Substitutions in a helical minibinder against a Vibrio ribonuclease H family protein

The binder covered a surface of helices and loops on a ribonuclease H family protein from the Vibrio harveyi group. This surface combined a tryptophan and other nonpolar side chains with amides, several lysines, an arginine and two aspartates.

Target sequence: MAKNNFYAICWGRRTGVFGPWDVAKKHIDKYPDADFEGFTTKQEALAFFHANYAKVQAKIKAKRRDKFAAMRSKRKCNQVVKVEPEQHLTIDTSTYKLLKKSVFTCHFGGKNSDTTITSDNGETIAVPFTLGATGKRKLLEHCFSALQWAERSINQGTDLIDVWGVDIQVINILTDWAPTSRERNWLNASGKPFANRDVVEPMLTLFEALGDKVKLHSGEQPVDDDAPF

Starting sequence of the 78-residue binder: NAELEELVNSDTMEDAFEDEAPRRAFNAMYERVMRVARRVRRRRARGEDEEAAELERRLRRLYRQLYQLYMRLRAAAQ

Computed backbone of the complex, before any changes:
């Protein structure tokens, strides 16, 4: 009864399933509005995380929207970057100096290796999967983890994130199949329930909320962009 | 498009996606199919129904090739 070894963190410094408590605590301690739940099994924690992540994100984002508007009056000025034609001509190359950019790389391990996401700052996270997930489900959850990390990075001050190594079918689901199915009440073109809707619906919501701040790419990052900046 | 969506979004196809080599082979053909499928949708959105019908015939041929590729990849993975 008392031994919770796994923690589903839906809002924190990092989201996902973590354990033991000493590890999980680092991601929620003193983090505003942290949302987490403890479980005795990893499978329970994963099920809770996937079922509740989108609800928690939407709730806290709505709560913070007014607070962000107030902060905008003091500090952040996108208008300054884009305001004057003379500066625009001069700063097409120098404007990129003002934006904080990150690159994430998705490493899908398949049957035989761990699946991870690596940031260009060297940080790596492991991707948790639903128990018994098929290959397609794992690819969806892999991309969802990348988008969740991208959201945390943006909330911490990153302006743009490029995510490489996303499977092309997942990209097409997010940009085509899922939005179209949503208009058909989450039925596919054959009138059947959209496969993996429980992961895809919250992932599509997050992807759309991130907008132009996040770009998904299949394949490997081009070599000339390998310079850290 | 309904048949393509079922092929790529059906739970019954997902085992072939875990192994990198068959997934890469499937995805290459899948991309060709998707490029044509998008062209069909653009033509129909513009009311260019004759051009769309020609592309749909090409799309059906490519879909059959993709489905046969999927079946071969599943049999090899067994």
């Amino acid at each position: 009864m008392a031994k919770n070894n796994f923690y589903a963190i839906c809002w924190g410094r990092r989201t996902g399933v973590f354990g033991p408590w000493d590890v999980a605590k680092k991601h929620i301690d003193k983090y505003p509005d942290a949302d987490f739940e403890g479980f005795t099994t990893k499978q329970e924690a994963l099920a809770f995380f996937h079922a509740n992540y989108a609800k928690v994100q939407a709730k806290i984002k709505a709560k913070r929207r007014d607070k962000f508007a107030a902060m905008r009056s003091k500090r952040k000025c996108n208008q300054v970057v884009k305001v004057e034609p003379e500066q625009h001509l001069t700063i097409d190359t120098s404007t990129y100096k003002l934006l904080k950019k990150s690159v994430f790389t998705c490493h899908f391990g398949g049957k035989n290796s761990d699946t991870t996401i690596t940031s260009d700052n060297g940080e790596t996270i492991a991707v948790p999967f639903t128990l018994g997930a098929t290959g397609k489900r794992k690819l969806l959850e892999h991309c969802f983890s990348a988008l969740q990390w991208a959201e945390r990075s943006i909330n911490q001050g990153t302006d743009l994130i490029d995510v490489w190594g996303v499977d092309i079918q997942v990209i097409n689901i997010l940009t085509d199949w899922a939005p179209t199915s949503r208009e058909r009440n989450w039925l596919n073109a054959s009138g059947k329930p959209f496969a993996n809707r429980d992961v895809v619906e919250p992932m599509l919501t997050l992807f759309e909320a991130l907008g132009d701040k996040v770009k998904l790419h299949s394949g490997e990052q081009p070599v000339d962009d390998d310079a850290p900046f | 498009n309904a048949e393509l969506e079922e092929l790529v979004n059906s739970d019954t196809m997902e085992d072939a996606f875990e192994d990198e080599a068959p997934r890469r082979a499937f995805n290459a053909m899948y991309e060709r199919v998707m490029r044509v499928a998008r062209r069909v949708r653009r033509r129909r959105a513009r009311g260019e129904d004759e051009e769309a019908a020609e592309l749909e015939r090409r799309l059906r041929r490519l879909y059959r090739q993709l489905y046969q590729l999927y079946m071969r990849l599943r049999a090899a993975a067994q």

All structures and binding effects described here were computed, and none was measured. Each candidate was made from, and compared with, the best design up to that point, called the template. Substitutions always refer to the binder.

The first candidate, V8L, S10D, R23Q and A52D, was predicted to diminish binding greatly. In the template, Arg23 on helix 3 formed a salt bridge with target Asp167 and lay against target Phe108, while Val8 on helix 1 touched target Trp177. Ser10 only grazed the target, and Ala52 had no lasting contact. Neutral glutamine cannot keep a salt bridge, a plausible cost, but the candidate had no reliable placement from which to read new contacts.

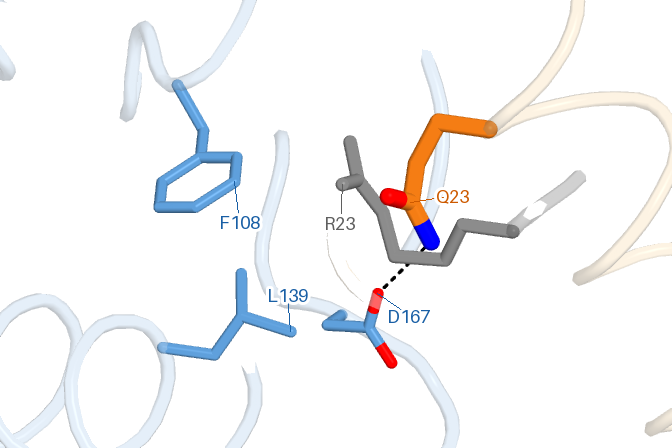
R23Q beside target Phe108, Leu139 and Asp167, with the old side chain gray, the new one orange and target residues blue. Here and below, any dashes link polar atoms that lie close in one sampled model; the discussion ignores those that don't recur across predictions.

With E18Q, R23N, E31Q and L55A, the modelled interaction got much weaker, and its geometry became uncertain. Glu18 on helix 2 had paired with target Lys138, so this set neutralized the binder's side of two salt bridges, counting that of Arg23. Their loss seemed a likelier cause than the changes to Glu31, which rested on target Ile168, or Leu55, which lay outside the interface.

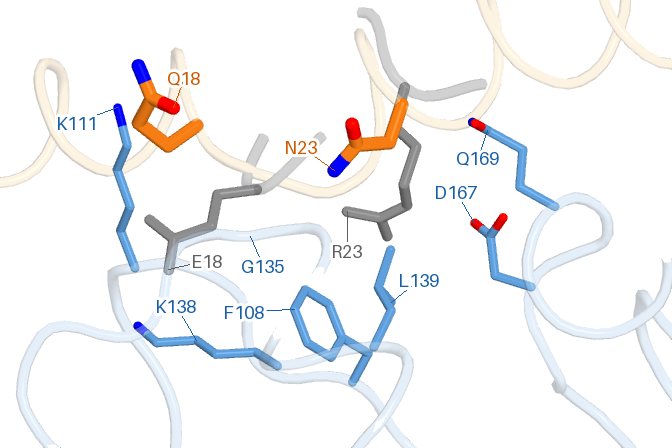
E18Q and R23N, overlaid on the template pose, near target Lys138 and Asp167.

E14D, F17Q, F26Y and E31A gave a large predicted loss, with no dependable bound arrangement. Binder Glu14 had hydrogen-bonded to target Thr134 and the backbone of Lys136, and Phe26 had leaned on target Gln169. Phe17 made no steady target contact, although replacing it with a polar residue might have disturbed the binder's own packing. No single cause could be identified.

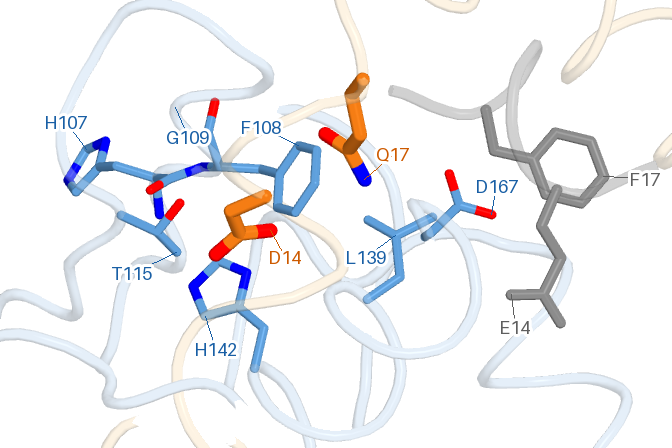
E14D and F17Q, overlaid on the template pose, with target Phe108, Leu139 and His142.

At the amino terminus, N1F, A2L, L4P and E5I were together predicted to be very harmful. Binder Glu5 had made a salt bridge to target Arg184, hydrogen-bonded to the backbone of Ala189, and touched Trp177 and Asn188. Isoleucine can make neither polar bond, and proline in place of Leu4, another partner of target Trp177, may have distorted helix 1. The model could not position this candidate with confidence.

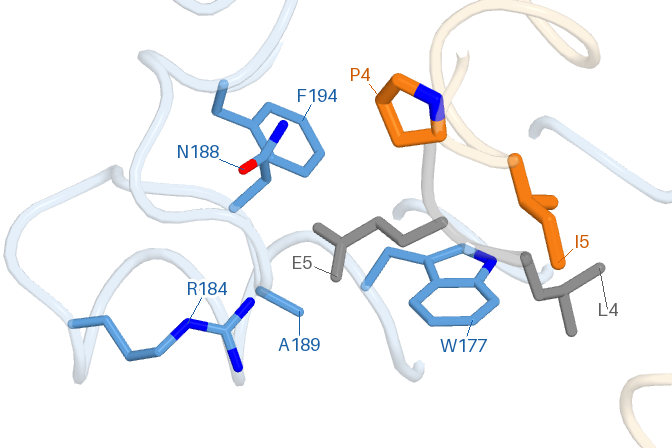
E5I and L4P, overlaid on the template pose, near target Trp177, Arg184 and Ala189.

A large predicted loss followed F17L, E18Q, M34Y and R38T, and the binding mode was unresolved. On helix 3, Met34 had rested on target Trp177 and Arg38 had hydrogen-bonded to target Asn172. Tyrosine is bulkier and stiffer than methionine, and threonine has far less reach than arginine. E18Q again removed the charge facing target Lys138, so several explanations were possible.

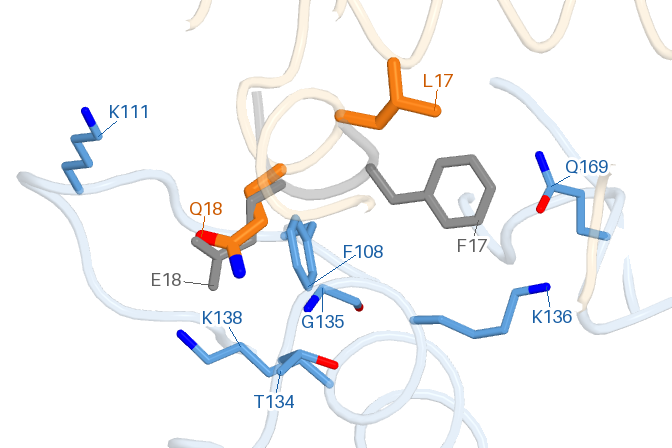
E18Q and F17L near target Lys111, Gly135 and Lys138.

The combination of E14S, Y30W, R38S and R41E was predicted to diminish binding sharply. Binder Tyr30 had hydrogen-bonded to target Asn172 and Trp177, whereas Trp30 touched Ile168, Gln169 and Trp177 without those bonds. Ser14 kept only packing against target Lys136. Ser38 and Glu41 made no steady contacts, ending the hydrogen bond to target Asn172 and the salt bridge to Asp176, respectively. A few contacts appeared elsewhere, but binder Leu4 and Met34 left target Trp177. The loss of so many polar bonds probably outweighed the additions.

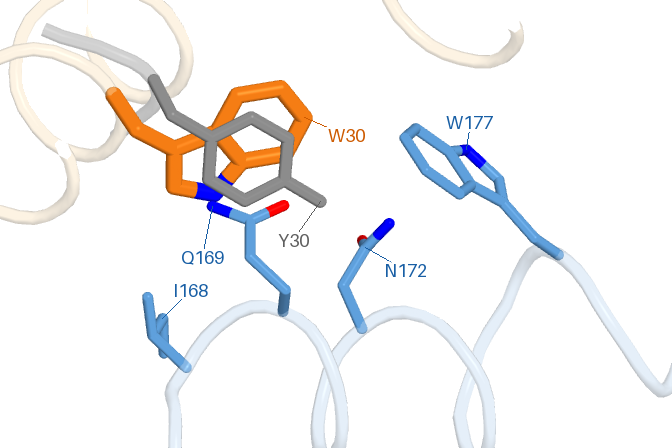
Y30W among target Ile168, Gln169, Asn172 and Trp177.

E5Q, N9Q, F17Y and F26Y made the modelled interaction far weaker and left no trustworthy pose. Each change was chemically modest. However, Gln5 lacked the charge that had paired with target Arg184, and Gln9 lengthened a side chain that had hydrogen-bonded to target Lys136. The two new tyrosine hydroxyls might also have fitted poorly.

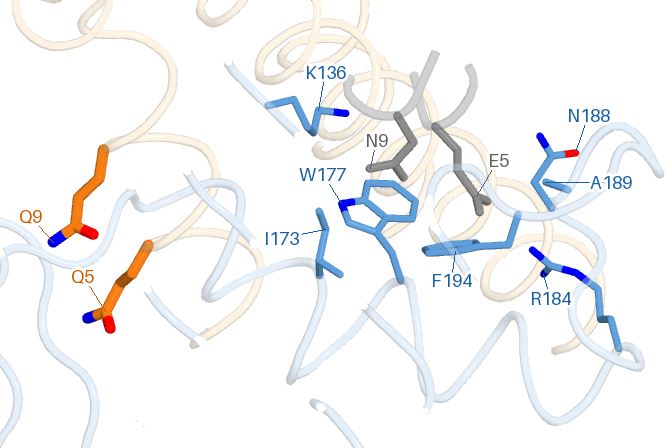
E5Q and N9Q, overlaid on the template pose, near target Lys136, Trp177 and Arg184.

L4F, F17M, A37L and A77L were predicted to boost binding. Phe4 kept the contact with target Trp177, and Leu37 reached that ring where alanine had not. Flexible Met17 touched target Gly135, giving this position a steady contact, while Leu77 stayed clear of the target. Binder Asn9 also gained packing on target Trp177, and Glu6 on Lys192. Fuller coverage of the tryptophan with the salt-bridging residues intact was a reasonable explanation, though no substitution was tested alone. All four were carried into the new template.

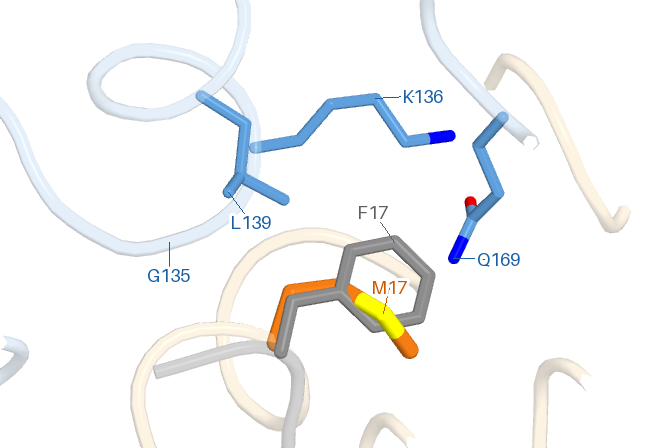
F17M beside target Gly135, Lys136, Leu139 and Gln169.

D11K, E14K, Y30R and R38M were predicted to be severely harmful, and no clear complex emerged. Binder Tyr30 had packed against target Ile168, Gln169 and Asn172, and arginine replaced its ring with a flexible, charged chain. Met38 could not be expected to keep the hydrogen bond to target Asn172. The two charge reversals on helix 2 may have added repulsion, since Glu14 had lain against target Lys136.

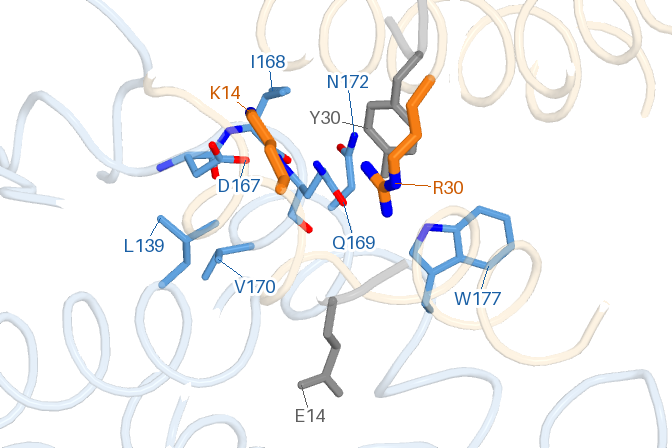
Y30R and E14K, overlaid on the template pose, with target Ile168, Gln169, Asn172 and Trp177.

N1M, E6D, E14D and A16L produced a predicted gain. Like Glu6, the shorter Asp6 bonded to target Ser190 and Lys192, and it added a hydrogen bond to Asn188, which may have secured helix 1 against this loop. Asp14 only skimmed target residues 134 to 137, where Glu14 had packed on Lys136. Met1 and Leu16 made no steady target contacts. E14D had also appeared in the third candidate, so it was evidently tolerable in at least this setting. The candidate became the template, retaining all four substitutions.

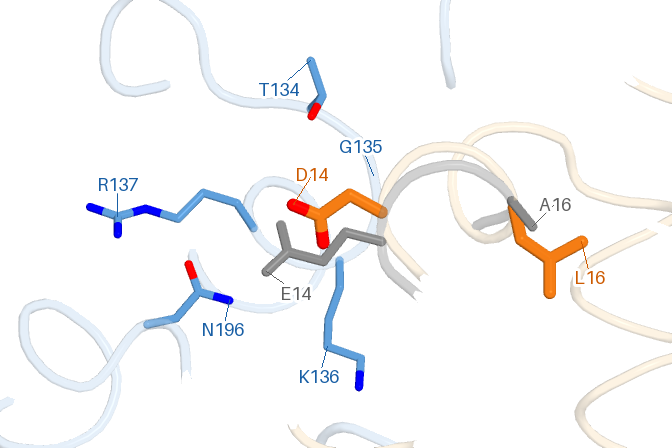
E14D and A16L with target Thr134, Gly135, Lys136 and Arg137.

The modelled interaction got much weaker with A2E, F4I, E5V and D11F. Val5 still touched target Trp177 but lost the bonds to Arg184 and Ala189, and Ile4 no longer held contact with the tryptophan. The binder shifted: position 2 moved from target Ser190 to Ala189, and Phe11 merely brushed Lys136. Binder Asp6 gained contacts with target Asn188 and Ala189 but lost its salt bridge to Lys192, while Val8 lost its backbone hydrogen bond to target Lys136. This suggested that helix 1 had lost its anchoring.

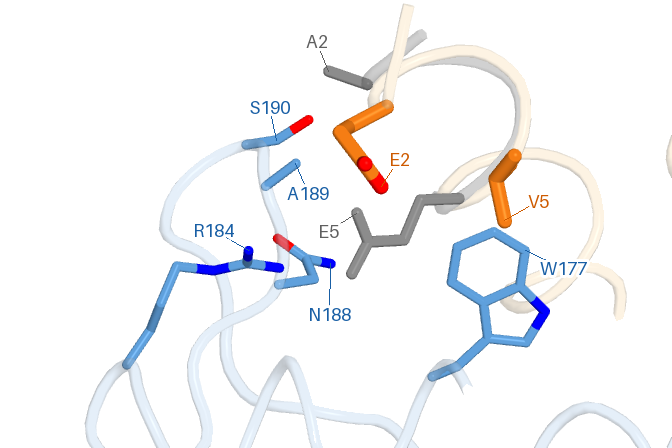
E5V and A2E near target Trp177, Arg184, Ala189 and Ser190.

A2T, E18T, R23Y and R41N brought a large predicted loss, and the binder could not be placed reliably. The last three substitutions removed the charges paired with target Lys138, Asp167 and Asp176, respectively. Threonine was also probably too short to follow Glu18 across target Gly110, Lys111 and Gly135. Tyrosine might have imitated the packing of Arg23 on target Phe108 and Leu139, but not its charge.

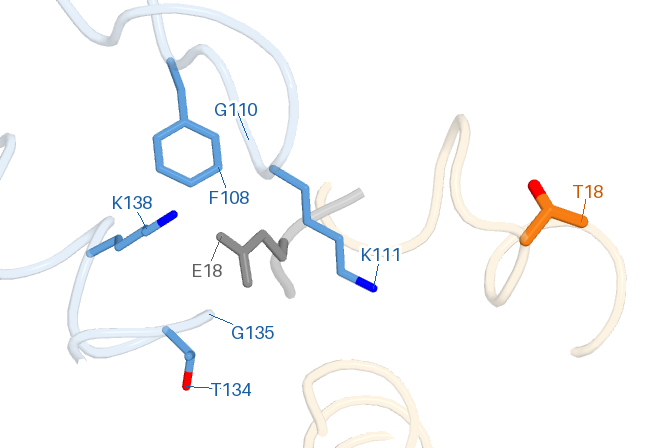
E18T, overlaid on the template pose, near target Gly110, Lys111, Gly135 and Lys138.

F4L, E5L, E31V and R38K were predicted to diminish binding, although less severely. Leu5 touched target Trp177 without the polar bonds of glutamate, and both Leu4 and Val8 lost contact with that ring. Lys38 kept the hydrogen bond to target Asn172 but not the salt bridge to Asp176 that Arg38 made in this template, perhaps because lysine lacks arginine's broad, branched tip. Val31 preserved the contact with target Ile168.

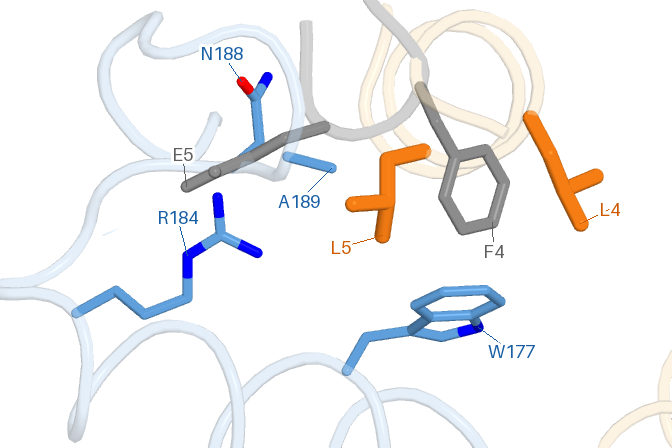
E5L and F4L near target Trp177, Arg184, Asn188 and Ala189.

For F4L, E5W, E18P and N27D, the predicted loss was large and the pose indeterminate. The acids facing target Arg184 and Lys138 were both gone, and proline may have disrupted helix 2. Binder Asn27 had hydrogen-bonded to target Asp167 and Gln169. Aspartate there would lack the amide donor and bring a negative charge close to another.

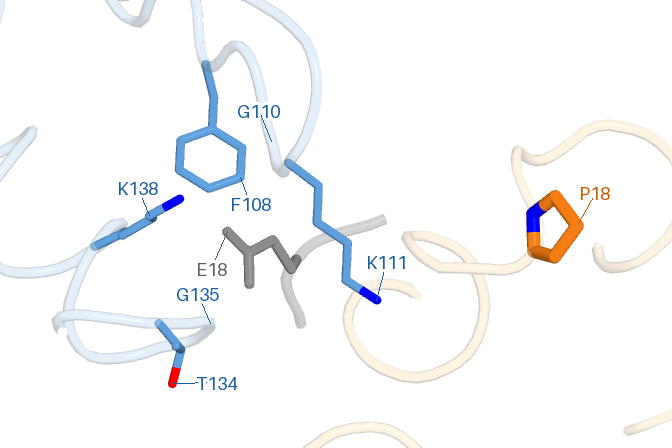
E18P, overlaid on the template pose, near target Lys111, Gly135 and Lys138.

E5K, E18K, R23G and M34R were predicted to be highly harmful, with no credible docked structure. The new lysines would face target Arg184 and Lys138, probably turning attraction into repulsion. Gly23 had no side chain to offer target Asp167, and Arg34 put a charge where methionine had packed against target Asn172 and Trp177.

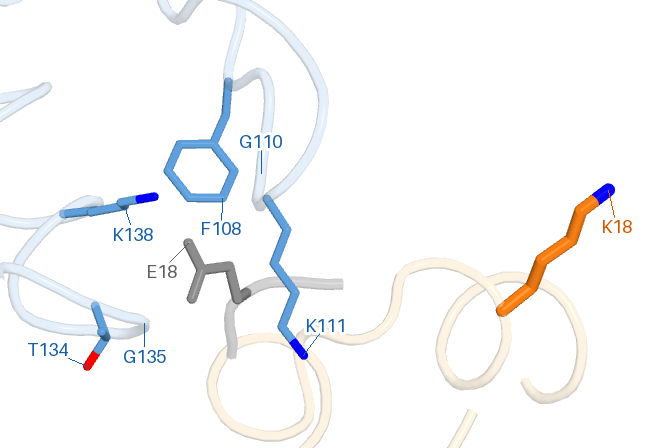
E18K, overlaid on the template pose, near target Lys111, Gly135 and Lys138.

The best design overall was the tenth candidate, which carried N1M, L4F, E6D, E14D, A16L, F17M, A37L and A77L. It was predicted to bind better than the starting design, through a confidently modelled interface.

Final sequence: MAEFEDLVNSDTMDDLMEDEAPRRAFNAMYERVMRVLRRVRRRRARGEDEEAAELERRLRRLYRQLYQLYMRLRAALQ

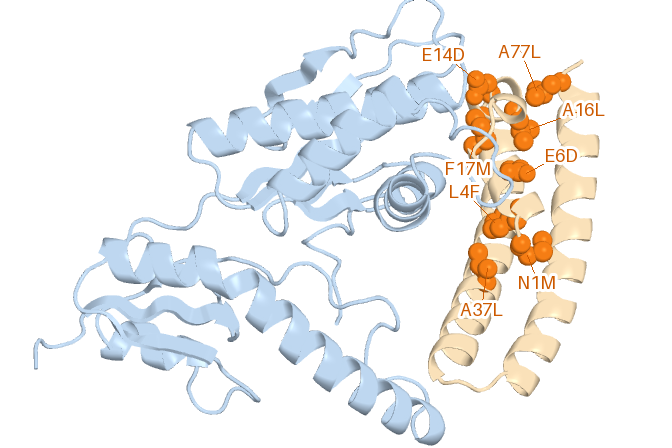
The final complex, with the target pale blue, the binder pale orange and side chains that differ from the start shown as orange spheres.

Because substitutions always came in groups, preferences at single positions remained inferences. The predictions favored nonpolar coverage of target Trp177 by binder Phe4, Val8, Met34 and Leu37, with Met17 against target Gly135, Lys136 and Leu139. Along helix 3, they favored Phe26, Asn27 and Tyr30 on target residues 167 to 172, combining aromatic packing with hydrogen bonds. Around these contacts they favored matched charges: binder Glu5, Asp6 and Glu18 opposite target Arg184, Lys192 and Lys138, binder Arg23 opposite target Asp167, and Arg38 and Arg41 opposite target Asp176. Every candidate that replaced Glu5, Glu18, Arg23, Tyr30, Arg38 or Arg41 showed a predicted loss. The predictions therefore argued against neutralizing or reversing those charges, trading polar bonds for nonpolar bulk, or putting proline in the contacting helices.